Interviewer: The target is a bacterial SprT-like family protein, with this sequence: MTKWERVIGVEVAGMYVRRMKTRWGSCNSNAKTIRLNTDLAKKPPECLEYIMVHEMVHILEPTHNERFQNWMHQFMPDWPHRRQLLNRLPVRHEDWEY

The starting minibinder is: QSPLERFIKMEKRILKRIDRVLKRAEKELKKALKSGASKKKIAKAKRNVRVLKQFKRMAKRFFKSFKKQLANGEEEDEDEEEALRRARLSS

Folding the sequences together gives this model.
Amino acid sequence: MTKWERVIGVEVAGMYVRRMKTRWGSCNSNAKTIRLNTDLAKKPPECLEYIMVHEMVHILEPTHNERFQNWMHQFMPDWPHRRQLLNRLPVRHEDWEY
Amino acid sequence: QSPLERFIKMEKRILKRIDRVLKRAEKELKKALKSGASKKKIAKAKRNVRVLKQFKRMAKRFFKSFKKQLANGEEEDEDEEEALRRARLSS
């Protein structure tokens, strides 16, 4: 654990590039681990940016509550459009919800 | 363009977004101080700036770790894991 992780009250164990069987990405807020579907590296940059920001904001807000949406709006005002783009791509088993 | 190069471009864009939000939070703190806002409002504005500065630092660490994993090919691998699972079921 770095001093940076202690200062913000959020512990980040690391970030993994991996193919997720059922999700575009995931976050374990207790372990602060973020995993990304490797197929995303081949997708439109707008979708990858959305997923990265979405997973990083989960470090601040573990659930999809009003505070989570407020952070998303501040970081990426067009996030609903990017989520729509992502949902229209061939995705194995999971849509992004909000 | 390689996956790493694409990721570096994305990193720059995300850090710019974080900087934009941080700059806005700093302006709101300055405004609250100038207007003589309540101590609670000023404390909240200060906290927002502090959280965003730390979030930026965490984001940089995040991207460094992710770039290292991409460069090293350490994503070995959900596809292989599924194949192994099927092989185990057939035994």

Designer: All the structures and binding effects here come from computation, not measurement.

Interviewer: In the first trial, what do V51T and K68E do to the predicted strength of the complex?

Designer: They strengthen it. In the binder's second helix, Val51 rests against the target's Trp71, whereas threonine only grazes Trp71 and Leu60. Position 68 stays off the target. The binder settles differently, and its Arg17 gains a salt bridge to the target's Glu49. Neither substitution can be credited alone, but both enter the parent sequence.

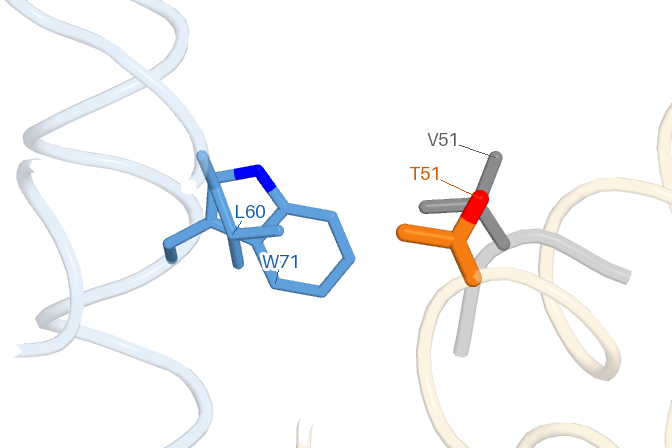
V51T beside the target's Leu60 and Trp71, with the old side chain gray, the new one orange and target residues blue. In every panel, a dashed line is a polar contact in that particular model; the text follows the consensus of the predictions, so the two can differ.

Interviewer: How does modelled binding shift, if at all, with V21I and G73N?

Designer: Sharply downward. Val21, in the first helix, touches the target's Gln74 and Phe75, while Gly73 sits in a loop away from the interface. The variant cannot be placed reliably, so the cause is uncertain.

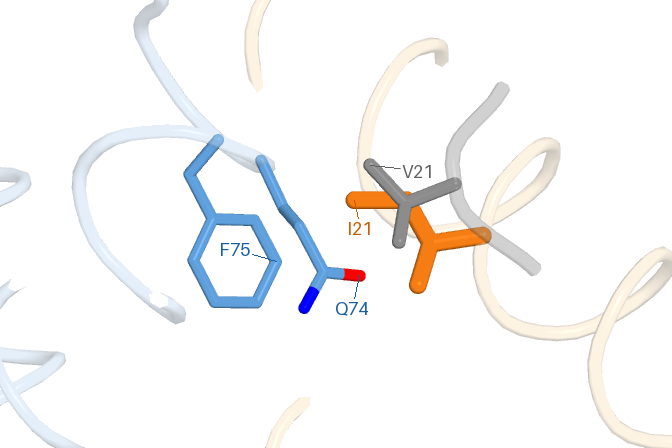
V21I with the target's Gln74 and Phe75.

Interviewer: Is the variant with M10N and I18Y predicted to be the better binder?

Designer: No, far worse. In the first helix, Met10 lies against the target's Leu48, Glu49 and Met52, and Ile18 against its Phe75. The binder now docks differently, with Asn10 detached and Tyr18 reaching the target's Met52 and hydrogen-bonding to its Glu49. Losing two nonpolar anchors probably outweighs that bond.

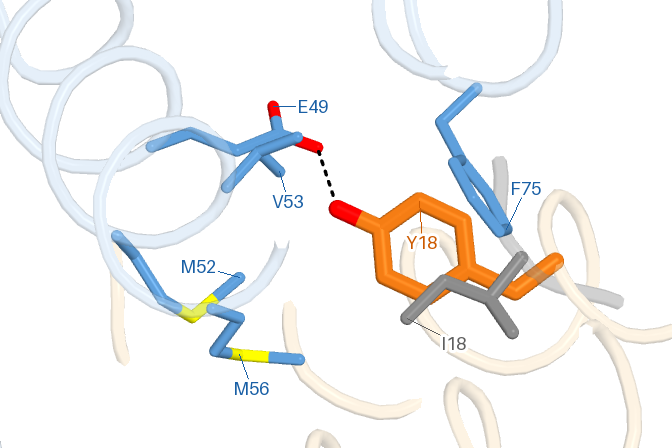
I18Y with the target's Glu49, Met52, Val53, Met56 and Phe75.

Interviewer: Would F55L with E76Q tighten or loosen the predicted grip?

Designer: Loosen it greatly. Phe55, in the second helix, nestles among the target's Met56, Val57, Leu60 and Phe75. Leucine trades Val57 for Ile59 as the binder moves, and may fill this hydrophobic pocket less well. In the loop, Gln76 merely brushes the target's Met15.

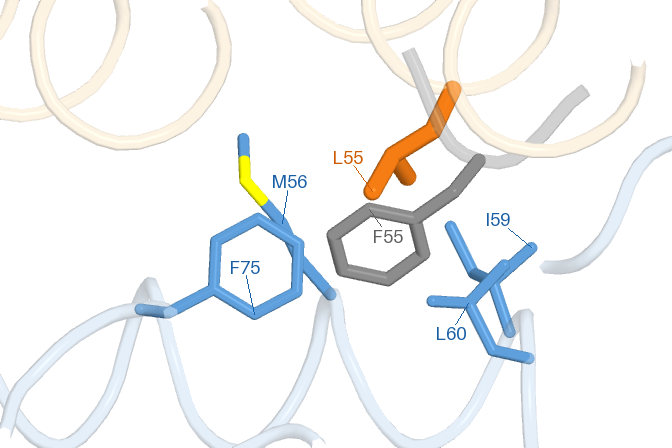
F55L with the target's Met56, Ile59, Leu60 and Phe75, the old binder laid onto the new pose.

Interviewer: What does F55R alone do to the computed strength?

Designer: It weakens it severely, and no trustworthy arrangement emerges. I infer that the pocket around the ring is a poor home for a charge.

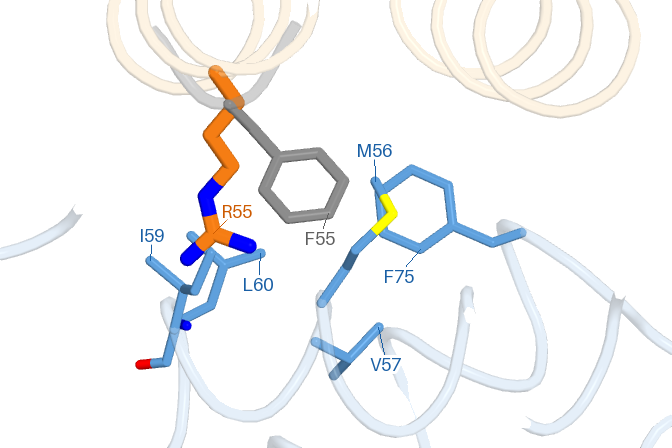
F55R with the target's Met56, Val57, Ile59, Leu60 and Phe75, the variant laid onto the earlier design's pose.

Interviewer: Does predicted binding shift with E11M?

Designer: It shifts upward. Glu11, in the first helix, has no lasting contact, but methionine reaches the target's Met15, Met52 and Met56. A flexible, nonpolar chain seems to suit that cluster. The binder adjusts, its Phe7 gaining the target's Val17, Leu36 and Leu40 while its Phe62 and Phe63 give up some contacts. E11M joins the parent sequence.

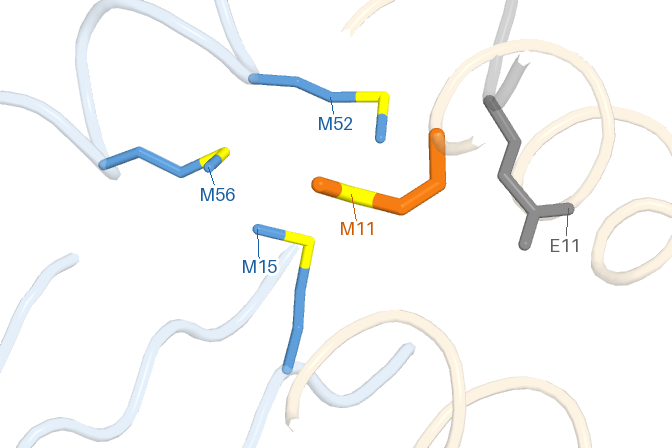
E11M with the target's Met15, Met52 and Met56.

Interviewer: Is F55L with M58K predicted to bind better?

Designer: No, much worse. Leu55 again swaps the target's Val57 for Ile59, and the binder's Phe7 slips off the target's Leu36 and Leu40. Position 58, on the same helix as Leu55, holds no contact before or after. Two poor results with leucine point toward the missing ring, though neither isolates it.

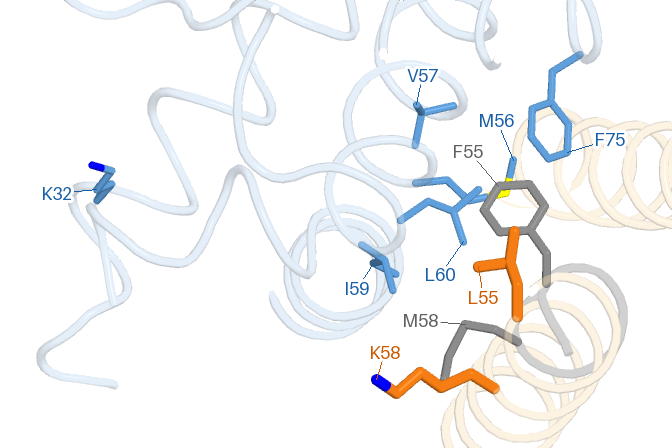
F55L and M58K with the target's Lys32, Met56, Val57, Ile59, Leu60 and Phe75.

Interviewer: Would F66N and E80D tighten or loosen the modelled grip?

Designer: Loosen it substantially. Phe66, in the second helix, covers the target's Met15, Val17 and Met52. Polar asparagine only skims the first two, and the binder's Gln69 loses its hydrogen bond to the backbone of that Met15. Position 80, in the third helix, stays clear of the target, so lost hydrophobic cover is the likelier cause.

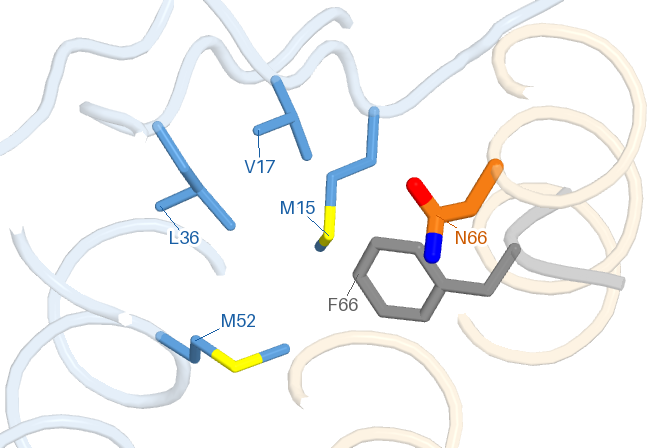
F66N with the target's Met15, Val17, Leu36 and Met52.

Interviewer: What does R17M do to the predicted strength?

Designer: It weakens it. From the first helix, Arg17 forms a salt bridge with the target's Glu49 and a hydrogen bond to its Phe75 backbone. Methionine makes neither and leans on the target's Met76 instead. Those bonds apparently outweigh any repulsion from the target's nearby Arg82.

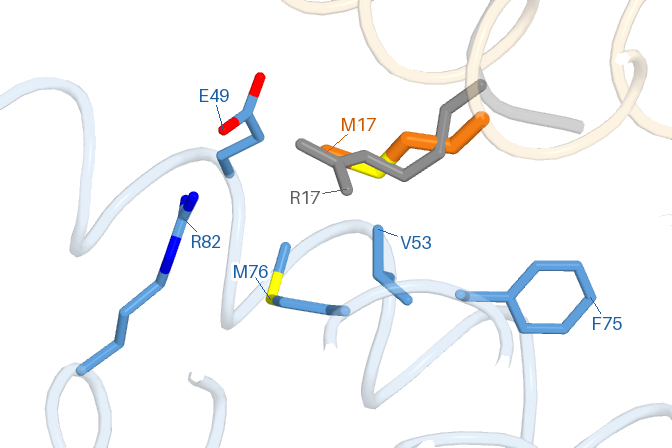
R17M with the target's Glu49, Val53, Phe75, Met76 and Arg82.

Interviewer: Where does computed binding go with R17K and L52T?

Designer: Downward. Lysine keeps the salt bridge but not the backbone hydrogen bond. In the second helix, Leu52 touches the target's Trp71 and Phe75, while the smaller threonine keeps only Trp71. The binder's Phe55 also loses the target's Leu60 and Phe75. Either substitution could be responsible.

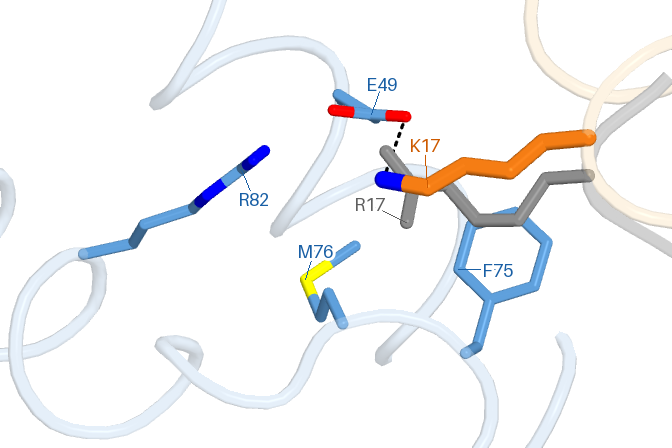
R17K with the target's Glu49, Phe75, Met76 and Arg82.

Interviewer: Is the variant with R6E and F66L predicted to be better?

Designer: Yes, it is. Early in the first helix, Arg6 hydrogen-bonds to the backbone of the target's Ala41 and Lys43, whereas glutamate simply touches Ala41. Leu66 stays nonpolar but retains only the target's Met15. These reduced contacts don't explain the gain. Both substitutions pass into the parent sequence.

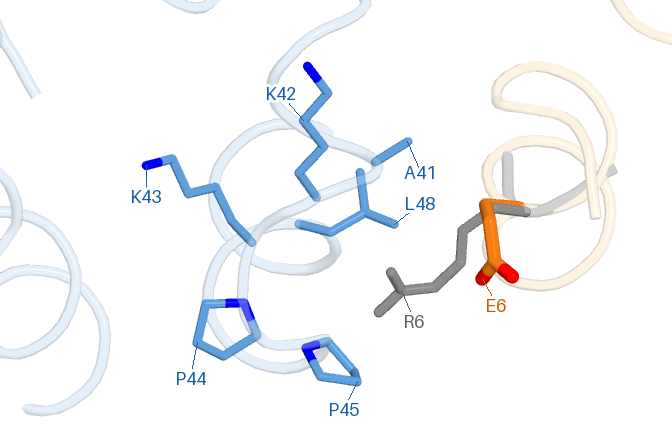
R6E with the target's Ala41, Lys42, Lys43, Pro44, Pro45 and Leu48.

Interviewer: Would I14F and S65N tighten or loosen the expected grip?

Designer: Loosen it. Ile14, in the first helix, meets the target's Glu49, Met52, Val53 and Met56. Phenylalanine exchanges Glu49 for Phe75, and the binder's Phe7 loses the target's Met52, perhaps because of the added bulk. In the second helix, Asn65 keeps serine's hydrogen bond to the target's Met15 backbone but loses contact with its Gly14.

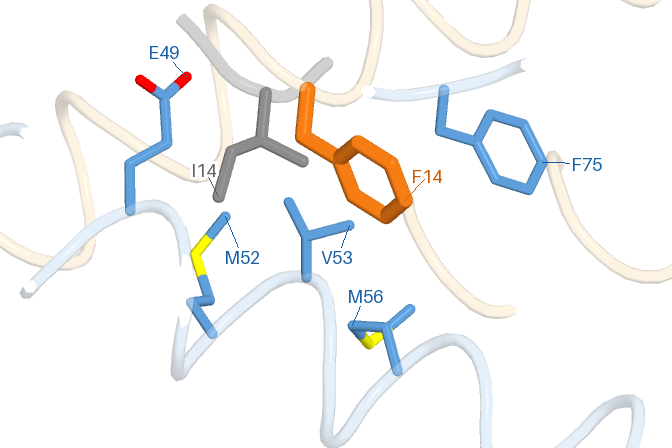
I14F with the target's Glu49, Met52, Val53, Met56 and Phe75.

Interviewer: What does E6D do to the modelled strength?

Designer: Nothing notable. Aspartate touches the target's Ala41 as glutamate does, so the shorter acid seems to suffice. The parent sequence keeps Glu6.

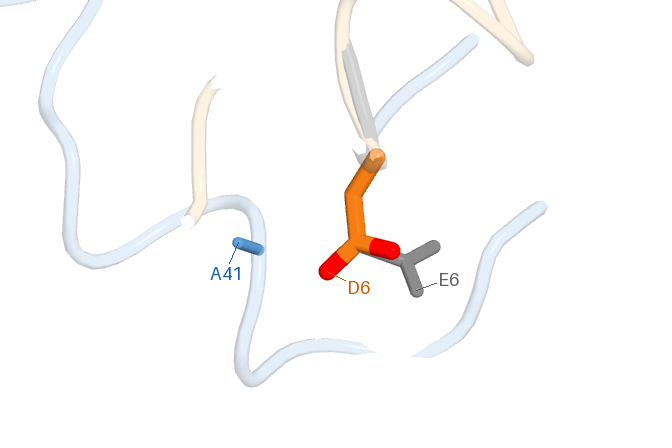
E6D with the target's Ala41.

Interviewer: How does predicted binding respond to R13E and E78K?

Designer: It hardly moves. The first helix loses the salt bridge from Arg13 to the target's Glu49, while position 78, in the third helix, grazes the target's Arg19 with either charge. That bridge may be dispensable, but neither substitution is kept.

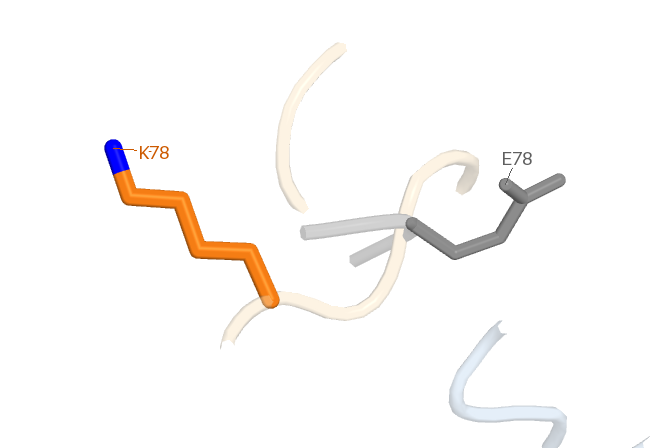
E78K, the old binder laid onto the new pose, with no target residue close enough to draw.

Interviewer: Is F55R with D77E predicted to be the better binder?

Designer: No, it is worse. With the binder repositioned, Arg55 leaves most of the pocket, pairing with the target's Glu49 and bonding to its Phe75 backbone, near its Arg82. In the loop, Glu77 gains a salt bridge to the target's Arg18 and a backbone hydrogen bond with its Arg19. These polar links apparently cannot replace the buried ring.

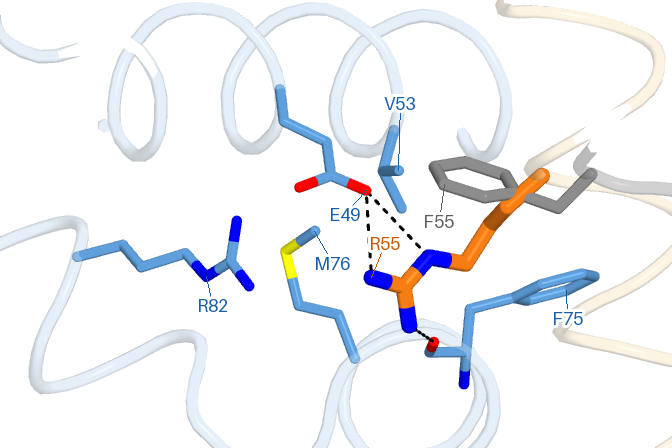
F55R with the target's Glu49, Val53, Phe75, Met76 and Arg82, the old binder laid onto the new pose.

Interviewer: Would E75L tighten or loosen the computed grip?

Designer: Neither, likely. This loop position doesn't engage the target with either side chain, so Glu75 stays.

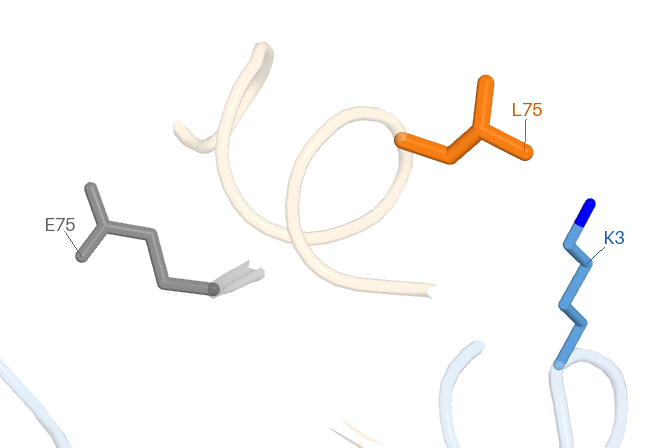
E75L with the target's Lys3, the old binder laid onto the new pose.

Interviewer: What do M10F and I18R do to the predicted strength?

Designer: They weaken it greatly. Phe10 leaves the target's Glu49 and Met52 for its Leu40, Ala41 and Pro44. Arg18 gives up the target's Phe75 for a salt bridge with its Glu49, close to its like-charged Arg82. The displaced first helix probably fits less well, though the two effects cannot be separated.

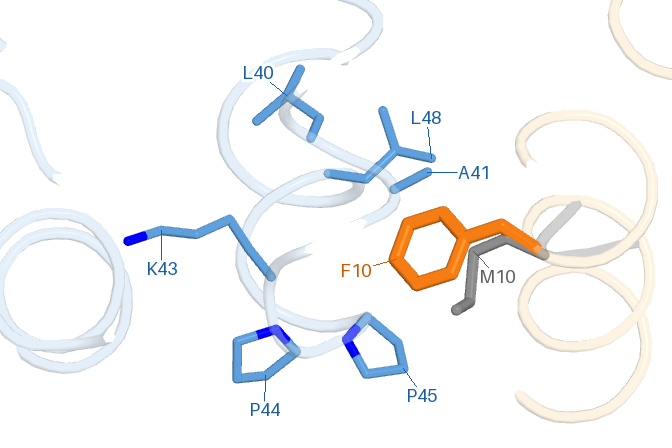
M10F with the target's Leu40, Ala41, Lys43, Pro44, Pro45 and Leu48, the old binder laid onto the new pose.

Interviewer: Which design comes out best overall?

Designer: The one carrying R6E, E11M, V51T, F66L and K68E. It is predicted to bind far better than the start, with a confidently modelled interface. Its sequence is: QSPLEEFIKMMKRILKRIDRVLKRAEKELKKALKSGASKKKIAKAKRNVRTLKQFKRMAKRFFKSLKEQLANGEEEDEDEEEALRRARLSS

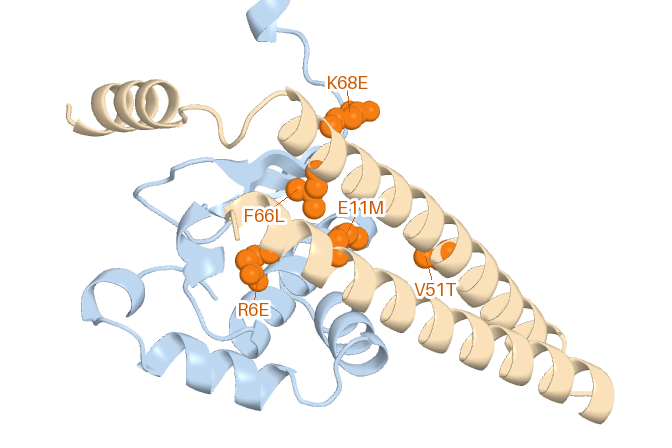
The final complex, with the target pale blue, the binder pale orange and side chains that differ from the start as orange spheres.

Interviewer: What does this target want from a binder?

Designer: The predictions favor two helices presenting nonpolar side chains to its methionine-rich surface. On the binder's first helix, Phe7, Met10, Met11 and Ile14 surround the target's Met52, and methionine at 11 is the one gain traced to a single substitution. The binder's Ile18, Val21 and Leu52 cover the target's Phe75. On the second helix, the predictions favor an aromatic ring at 55 and a hydrophobic residue at 66, where leucine serves, with Phe62 adding further nonpolar contact.

Among polar contacts, they favor arginine at 17, which reaches both the target's Glu49 and its Phe75 backbone. The binder's Ser65 and Gln69 also hydrogen-bond to the target's strand around Met15. Binder positions 6, 13, 75 and 78 look more tolerant.

They disfavor a charge at 55 and, on the evidence of paired substitutions, leucine at 55, polar residues at 10, 18 or 66, and aromatic bulk at 10 or 14. Here, new salt bridges do not appear to repay the loss of a well-fitted hydrophobic side chain.